Interviewer: The target is the Rha family phage regulatory protein from Amedibacillus dolichus: MNKLEVYDFRGQKVTDSRIVAEMVGMQHKDLLEKVRYYTSILEGGKLRSHDFFIPSEYKSKQNKTLPCYLLTKKGCEMVANKLWIYS

The starting antibody Fv, numbered sequentially along each chain, is: VH: QVQLQESGPGLVKPSETLSLTCTVSGYSISDAPNWGWIRQPPGKGLEWIGSIGLYDSTEYNPSLKTRVTISVDTSKNQFSLKLSSVTAADTAVYYCARIRIILDLSSDSTSYYFDIWGQGTMVTVSS VL: QSALTQPPSASGSPGQSVTISCTGTSSNIGSGNYVSWYQQHPGKAPKLMIYEDSERPSGVPDRFSGSKSGNTASLTVSGLQAEDEADYYCSSYDSSLGIVFGGGTKLTVL

Structure prediction before any mutation:
């Protein structure tokens, strides 16, 4: 569980929140709620939330624009590591 | 079963643009968006041309970067290669492939590998 | 010129073991980046044999094994069979060049 599939994005290795949700067995909407919570904690803690979670979008099957995040390595470590267990 | 199939002209004139398409079947190209092009001149080794990732983010072999464009058409489940200003040195078998990129969080190491390949298409550059 | 160095040829008799080396630099294998190995029969597309240094995809026989130490990765083919006669390529990621391949090794079964 220390290995995650990632994708090149503007010189960084990131993964899409939809893929992370599938890998950890969570509904995407529930992961987005956790990421929004983590973002608020990071910003309150003098950390740049974009070093962990980059806001993004995708098109649904009905061609509707919906939110997602691109997770950096730090973001993946936060989600995979323990914060969601001790929330 | 996931399959990749290259298509495009087998003969291209010098100074023109080589244009190839890879059609993906059995898998939605938007679900795993790391795709690449590799070529192999006759009797020679493999050379990575470039790859395309999330939201059309591209990385190109520096030796080819000024001449290469890779793009995705999700509505057709295809990705494409354009190589401009070709010469005889661009004669090769061209492969498309799926790229897996795995980040090892414990060691900060990255794995790149091509797990599914097309059958390849020969492109000859000749007057 | 290949960023990863492989011997141009290797050979062995049926039932023996053969090891093919792949040597890089600190900008690729030496930085800890993983190695993958591909088998290519004449006129065919390459086939993934080993990924993440030592992992086998489903359907690859366990007589194919991979290892890595320092700047050098190795592919070992044990119990050599006639169908193992092919070209073998290693691959890794280089910080300056991107995805790189070795020059290839022609394995001959005697």
């Amino acid at each position: 569980m220390n290995k995650l599939e990632v994708y090149d994005f503007r010189g960084q290795k990131v993964t899409d929140s939809r893929i992370v949700a599938e890998m950890v067995g969570m509904q995407h909407k529930d992961l987005l709620e956790k990421v929004r919570y983590y973002t608020s904690i990071l910003e309150g803690g003098k950390l740049r939330s974009h070093d962990f979670f980059i806001p993004s979008e995708y098109k649904s099957k009905q061609n509707k624009t919906l939110p997602c995040y691109l997770l950096t390595k730090k973001g993946c470590e936060m989600v995979a590591n323990k914060l969601w267990i001790y929330s | 079963q996931v399959q990749l199939q290259e298509s495009g002209p087998g003969l291209v004139k010098p100074s023109e643009t080589l244009s190839l398409t890879c059609t993906v079947s059995g898998y939605s190209i938007s679900d795993a968006p790391n795709w690449g092009w590799i070529r192999q001149p006759p009797g020679k080794g493999l050379e990575w041309i470039g790859s395309i990732g999330l939201y059309d983010s591209t990385e190109y072999n520096p030796s080819l970067k000024t001449r290469v464009t890779i793009s995705v058409d999700t509505s057709k489940n295809q990705f494409s290669l354009k190589l401009s200003s070709v010469t005889a040195a661009d004669t090769a078998v061209y492969y498309c492939a799926r790229i897996r990129i795995i980040l090892d969080l414990s060691s900060d190491s990255t794995s790149y590998y091509f797990d599914i390949w097309g059958q390849g298409t020969m492109v000859t550059v000749s007057s | 010129q290949s960023a990863l160095t492989q011997p141009p040829s290797a050979s062995g008799s049926p039932g023996q073991s053969v090891t093919i080396s792949c040597t890089g630099t600190s900008s690729n294998i030496g930085s800890g980046n993983y190695v993958s190995w591909y088998q290519q029969h004449p006129g065919k597309a390459p086939k993934l044999m080993i990924y993440e240094d030592s992992e086998r995809p489903s359907g690859v026989p366990d007589r194919f094994s991979g290892s890595k130490s320092g700047n050098t990765a190795s592919l070992t083919v044990s119990g050599l069979q006639a169908e193992d006669e092919a070209d073998y390529y290693c691959s890794s990621y280089d910080s300056s060049l991107g995805i790189v391949f070795g020059g290839g090794t022609k394995l001959t079964v005697l």

All structures and binding outcomes here are computed predictions, not experimental measurements.

What happens with serine in place of both heavy Ala32 and heavy Leu105?

Designer: The design ranks lower than the start, which remains our reference. Ala32, in CDR-H1, only grazes target Tyr7, while Leu105, in CDR-H3, pairs its backbone with target Asn2 and rests against Asn2 and Leu4. Losing that nonpolar side chain may be the cost, but the variant has no reliable pose and neither mutation is isolated.

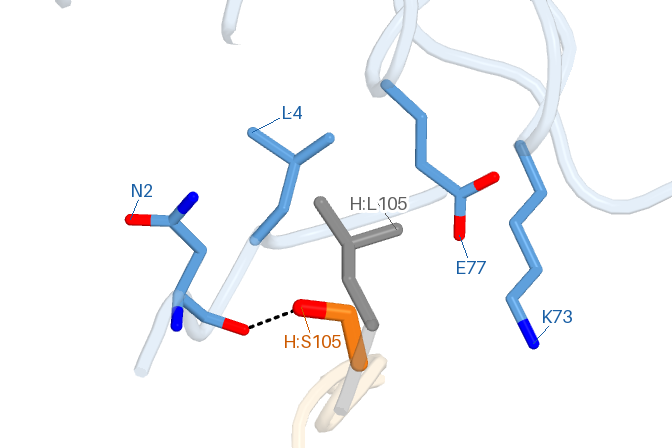
Serine (orange) in place of heavy Leu105 (gray), with target Asn2, Leu4, Lys73 and Glu77 in blue. These views use one predicted model apiece and draw its polar contacts as dashes; the discussion ignores those that don't recur across predictions.

Interviewer: And aspartate in place of heavy Ile102, with lysine in place of heavy Leu105?

Designer: That scores far below the reference. Ile102, also in CDR-H3, lies against target Lys3 and Glu5, so two nonpolar contact residues become charged. Burying charges is costly, a plausible explanation, though the model cannot place this variant confidently.

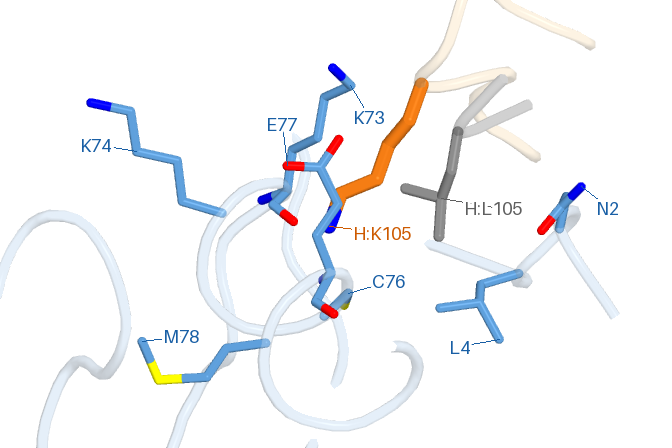
Lysine in place of heavy Leu105, overlaid on the earlier pose, near target Asn2, Leu4, Lys73 and Cys76.

Interviewer: What about glutamate in place of heavy Asp104 and phenylalanine in place of heavy Asp108?

Designer: The pair is expected to reduce affinity. Glu104 touches target Lys3 just as aspartate does. Phe108 trades a salt bridge with target Lys73 for a backbone hydrogen bond to it and contact with target Glu77. Heavy Ala32 gains a backbone hydrogen bond to target Tyr7, but the lost charge pair may outweigh these gains.

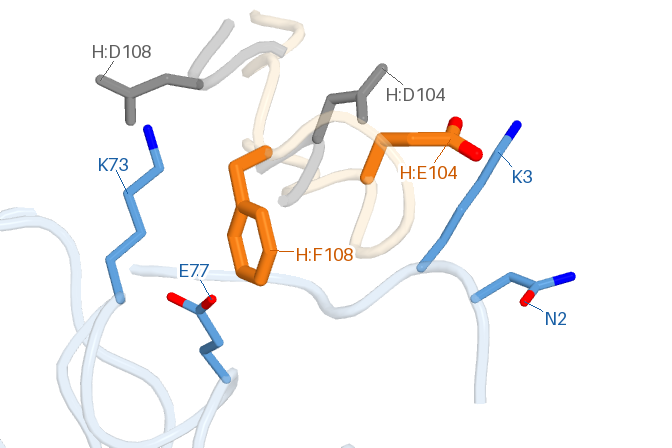
Phenylalanine in place of heavy Asp108 and glutamate in place of heavy Asp104, with target Asn2, Lys3, Lys73 and Glu77.

Interviewer: How does glutamine in place of heavy Asn34 fare, alongside valine in place of heavy Asp115?

Designer: It ranks higher, and both mutations enter the reference. Asn34, in CDR-H1, hydrogen-bonds to the target's Val6 backbone and touches Tyr7. The longer glutamine instead reaches target Asp8, bonding to both backbone and side chain. Heavy Tyr112 also bonds to Asp8, and heavy Ile102 gains contact with target Leu4. Position 115 makes no lasting target contact either way, so glutamine seems the likelier contributor, though no design separates them.

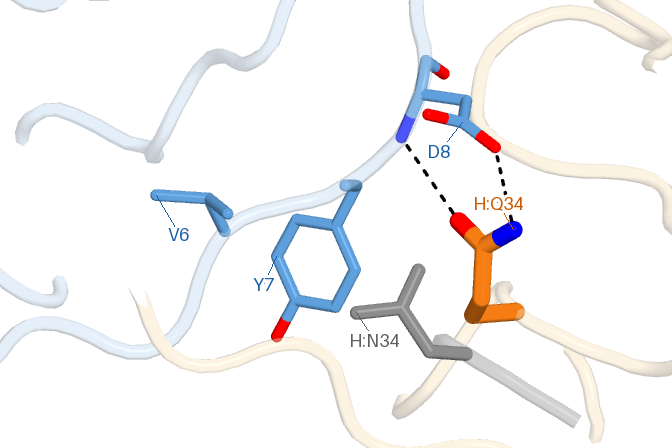
Glutamine in place of heavy Asn34, beside target Val6, Tyr7 and Asp8.

Interviewer: Suppose histidine goes in place of heavy Gln34, and leucine in place of heavy Glu59?

Designer: By the model, that is far less likely to bind. Glu59, in CDR-H2, sits near the similarly charged target Asp8, so removing it looks helpful. However, a rigid histidine ring may not reproduce glutamine's bonds to Asp8. Without a dependable pose, that remains a guess.

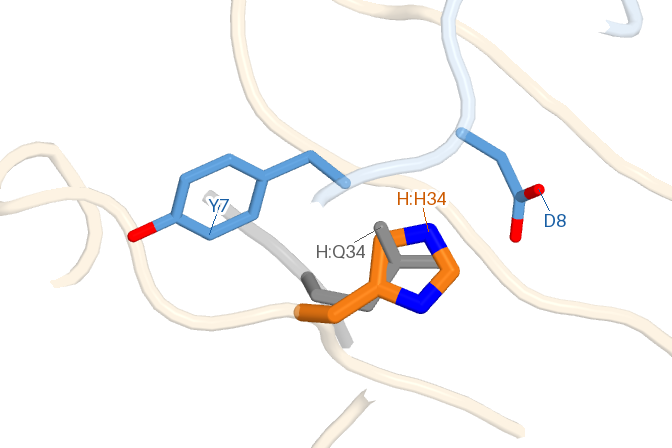
Histidine in place of heavy Gln34, with target Tyr7 and Asp8.

Interviewer: What does leucine in place of heavy Ala32 do?

Designer: It is expected to enhance affinity, and it is carried forward. Alanine has no consistent target contact in the reference, whereas leucine reaches target Tyr7 and Asp16. Neighboring heavy Asp31 also forms a salt bridge with target Arg18. Nonpolar contact with tyrosine and the new charge pair apparently outweigh two losses: heavy Tyr55's bond to the target Glu57 backbone, and heavy Leu103's contact with target Lys73.

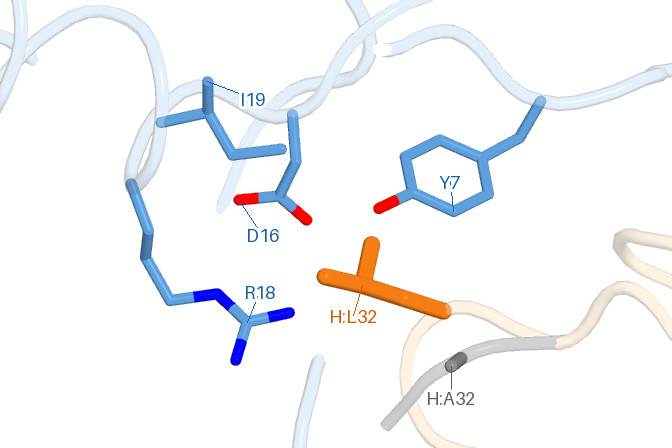
Leucine in place of heavy Ala32, with the old binder overlaid on the new pose, near target Tyr7, Asp16, Arg18 and Ile19.

Interviewer: And valine in place of heavy Gly53?

Designer: The design ranks far lower. This CDR-H2 glycine just brushes target Asp8, and the valine variant yields no trustworthy pose. A branched side chain may not fit, or the loop may need glycine's backbone freedom.

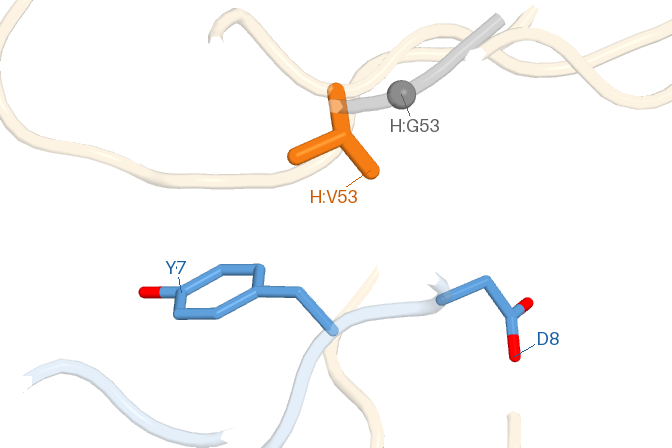
Valine in place of heavy Gly53, near target Tyr7 and Asp8.

Interviewer: How about leucine in place of heavy Asp104?

Designer: It scores far below the reference. Leucine keeps the contact with target Lys3 and adds Asn2, while heavy Ile101 gains target Tyr7. But the salt bridge from heavy Asp31 to target Arg18 disappears. That loss may matter, although the local contacts do not explain so large a drop.

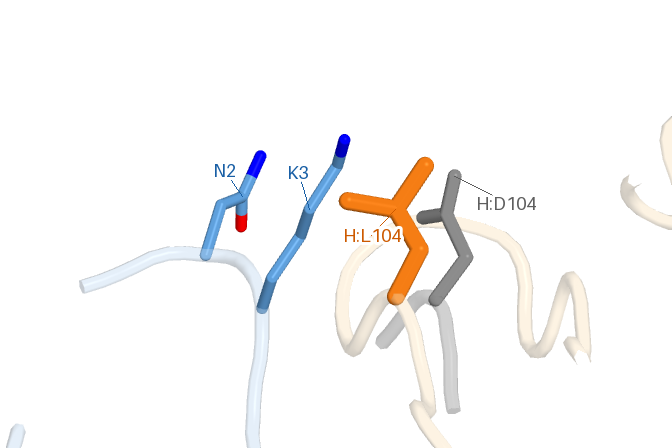
Leucine in place of heavy Asp104, beside target Asn2 and Lys3.

Interviewer: What follows from isoleucine in place of heavy Leu54?

Designer: A large reduction in predicted affinity. Both side chains nestle against target Tyr7, Phe9 and Leu70, but isoleucine loses the backbone pairing with target Asp8. Heavy Asp31 again loses its salt bridge, and extra packing by heavy Tyr55 and Ile101 does not compensate. Branching closer to the backbone may shift CDR-H2 out of alignment.

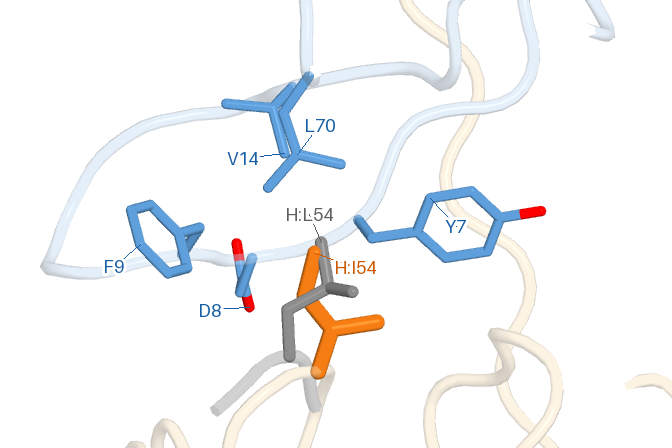
Isoleucine in place of heavy Leu54, with target Tyr7, Asp8, Phe9, Val14 and Leu70.

Interviewer: And alanine in place of heavy Pro33, with valine in place of heavy Asp104?

Designer: This scores above the reference and replaces it. Position 33 still only skims target Tyr7, and position 104 still leans on target Lys3. The gains lie elsewhere: heavy Ser106 hydrogen-bonds to target Asn2 through backbone and side chain, and heavy Ser57 meets target Asp8. Since leucine fares badly at 104, hydrophobicity alone is no explanation. Valine may favor an extended backbone, or removing proline may relax CDR-H1; their effects cannot be separated.

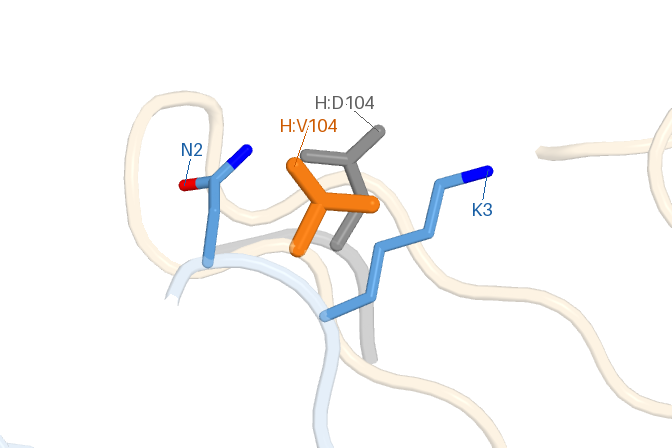
Valine in place of heavy Asp104, beside target Asn2 and Lys3.

Interviewer: What about phenylalanine in place of heavy Leu54, plus proline in place of light Tyr34?

Designer: Binding is far less likely, by the model. Phe54 loses leucine's backbone bond to target Asp8 and its contact with target Leu70, and only grazes Tyr7 and Asp8. The ring may be too bulky. Proline removes a faint contact with target Lys3 and could also distort CDR-L1.

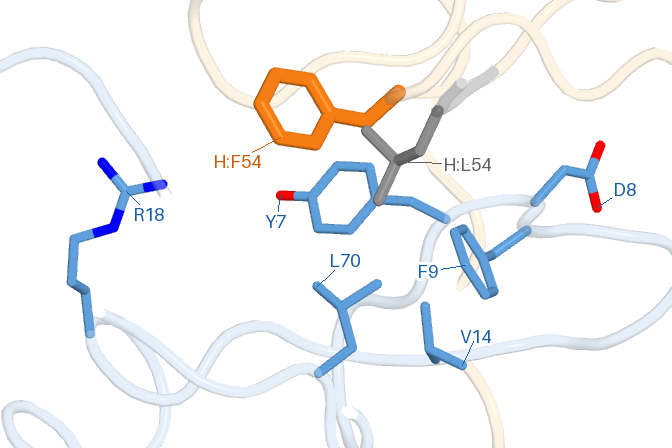
Phenylalanine in place of heavy Leu54, with target Tyr7, Asp8, Phe9 and Leu70.

Interviewer: How does threonine in place of heavy Ser57 compare?

Designer: It ranks about the same, so the reference keeps serine. Both touch target Asp8 and Phe9 and hydrogen-bond to the target Arg10 backbone. The shared hydroxyl probably does the work, with the extra methyl adding little.

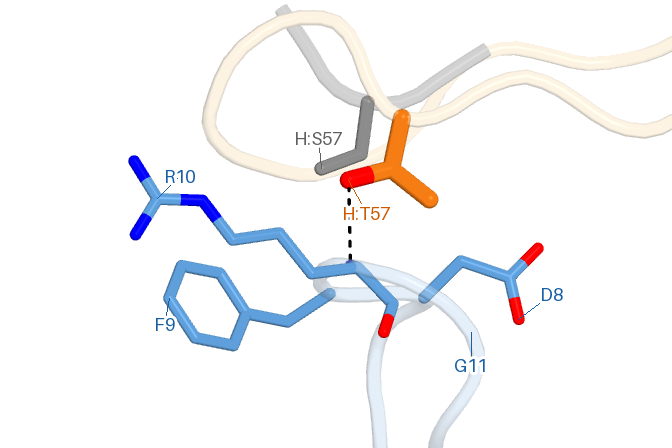
Threonine in place of heavy Ser57, near target Asp8, Phe9, Arg10 and Gly11.

Interviewer: And histidine in place of heavy Leu54, with lysine in place of heavy Arg100?

Designer: That design ranks lower. Histidine keeps the backbone bond to target Asp8 but contacts target Phe9 instead of Tyr7 and Leu70. Lysine, in CDR-H3, still touches target Glu5 but loses the salt bridge, perhaps lacking arginine's reach. Heavy Ser57 gains a hydrogen bond, while heavy Tyr55 loses one and heavy Ile102 loses packing. Either mutation could be responsible.

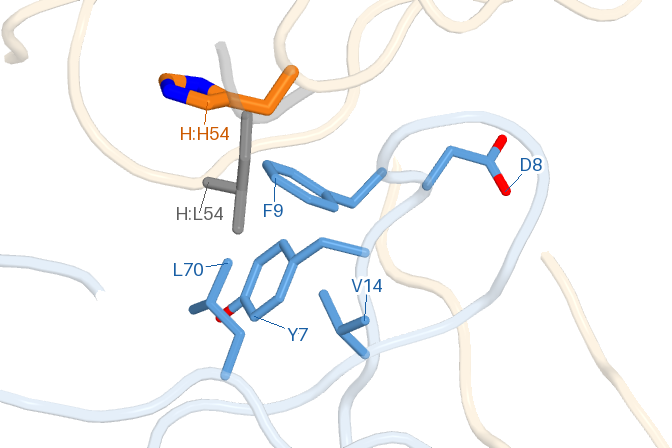
Histidine in place of heavy Leu54, with target Tyr7, Asp8, Phe9, Val14 and Leu70.

Interviewer: What happens with tryptophan in place of heavy Ile101?

Designer: It is expected to reduce affinity sharply. Tryptophan retains the backbone pairing with target Val6 and the contacts with Val6 and Lys13, adding target Tyr7 and Asp8. Despite new hydrogen bonds elsewhere, heavy Gln34 loses its packing and side-chain bond with Asp8, and heavy Leu54 leaves target Leu70. The large ring seems to crowd out useful interactions.

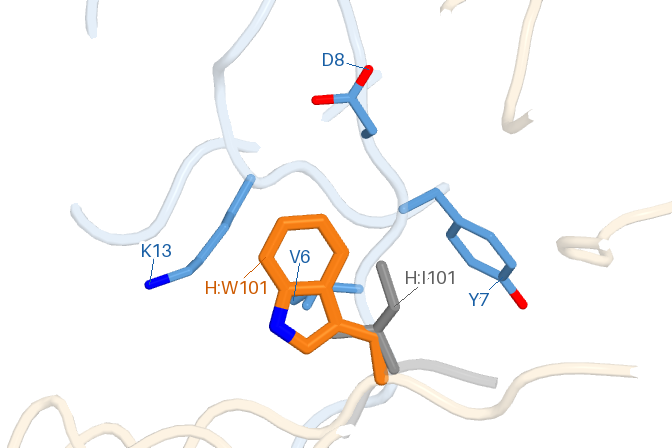
Tryptophan in place of heavy Ile101, beside target Val6, Tyr7, Asp8 and Lys13.

Interviewer: And proline in place of heavy Ser51, with aspartate in place of heavy Leu54?

Designer: The pair scores far below the reference. Ser51's slight contact with target Asp8 goes, as do all of Leu54's contacts and heavy Gln34's hold on Asp8. Heavy Glu59 and Asp108 gain some packing. Aspartate may be repelled by target Asp8 and suit the nonpolar patch poorly, while proline may bend CDR-H2.

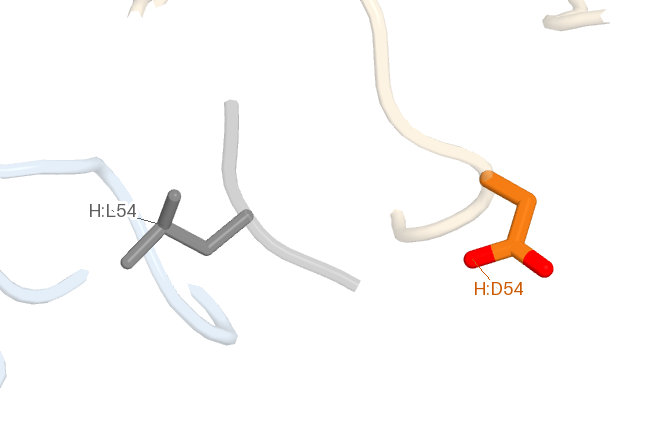
Aspartate in place of heavy Leu54, with the old binder overlaid on the new pose and no target residue close enough to draw.

Interviewer: Which design is best overall?

Designer: The one carrying heavy Leu32, Ala33, Gln34, Val104 and Val115. It ranks far above the start, with a confidently predicted interface: VH: QVQLQESGPGLVKPSETLSLTCTVSGYSISDLAQWGWIRQPPGKGLEWIGSIGLYDSTEYNPSLKTRVTISVDTSKNQFSLKLSSVTAADTAVYYCARIRIILVLSSDSTSYYFVIWGQGTMVTVSS VL: QSALTQPPSASGSPGQSVTISCTGTSSNIGSGNYVSWYQQHPGKAPKLMIYEDSERPSGVPDRFSGSKSGNTASLTVSGLQAEDEADYYCSSYDSSLGIVFGGGTKLTVL

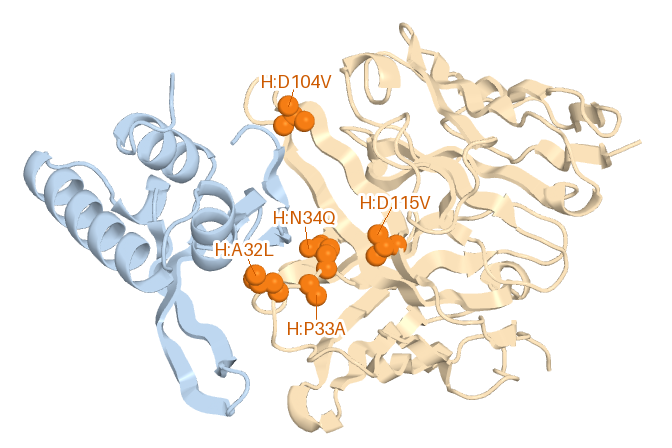
The final complex, with the target pale blue, the binder pale orange and side chains that differ from the start as orange spheres.

Interviewer: What does this target want from a binder?

Designer: The predictions favor backbone pairing along its N-terminal stretch: heavy Leu105, Leu103, Ile101 and Leu54 bond to target Asn2, Leu4, Val6 and Asp8, respectively, while supplying aliphatic packing. Around target Tyr7 and Asp8, they favor leucine at heavy 32 and 54, glutamine at 34, glycine at 53 and a small hydroxyl side chain at 57. Valine at heavy 104 is supported only together with Ala33. Salt bridges complete the modelled interface, joining heavy Arg100, heavy Asp108 and light Glu52 to target Glu5, Lys73 and Lys3.

They disfavor added bulk at heavy 53 or 101, leucine at 104, and even isoleucine at 54. Paired mutations also caution against polar or charged replacements at heavy 54, 102 and 105, and against giving up salt bridges. Extra contacts are a poor predicted trade when they loosen the hold on target Asp8.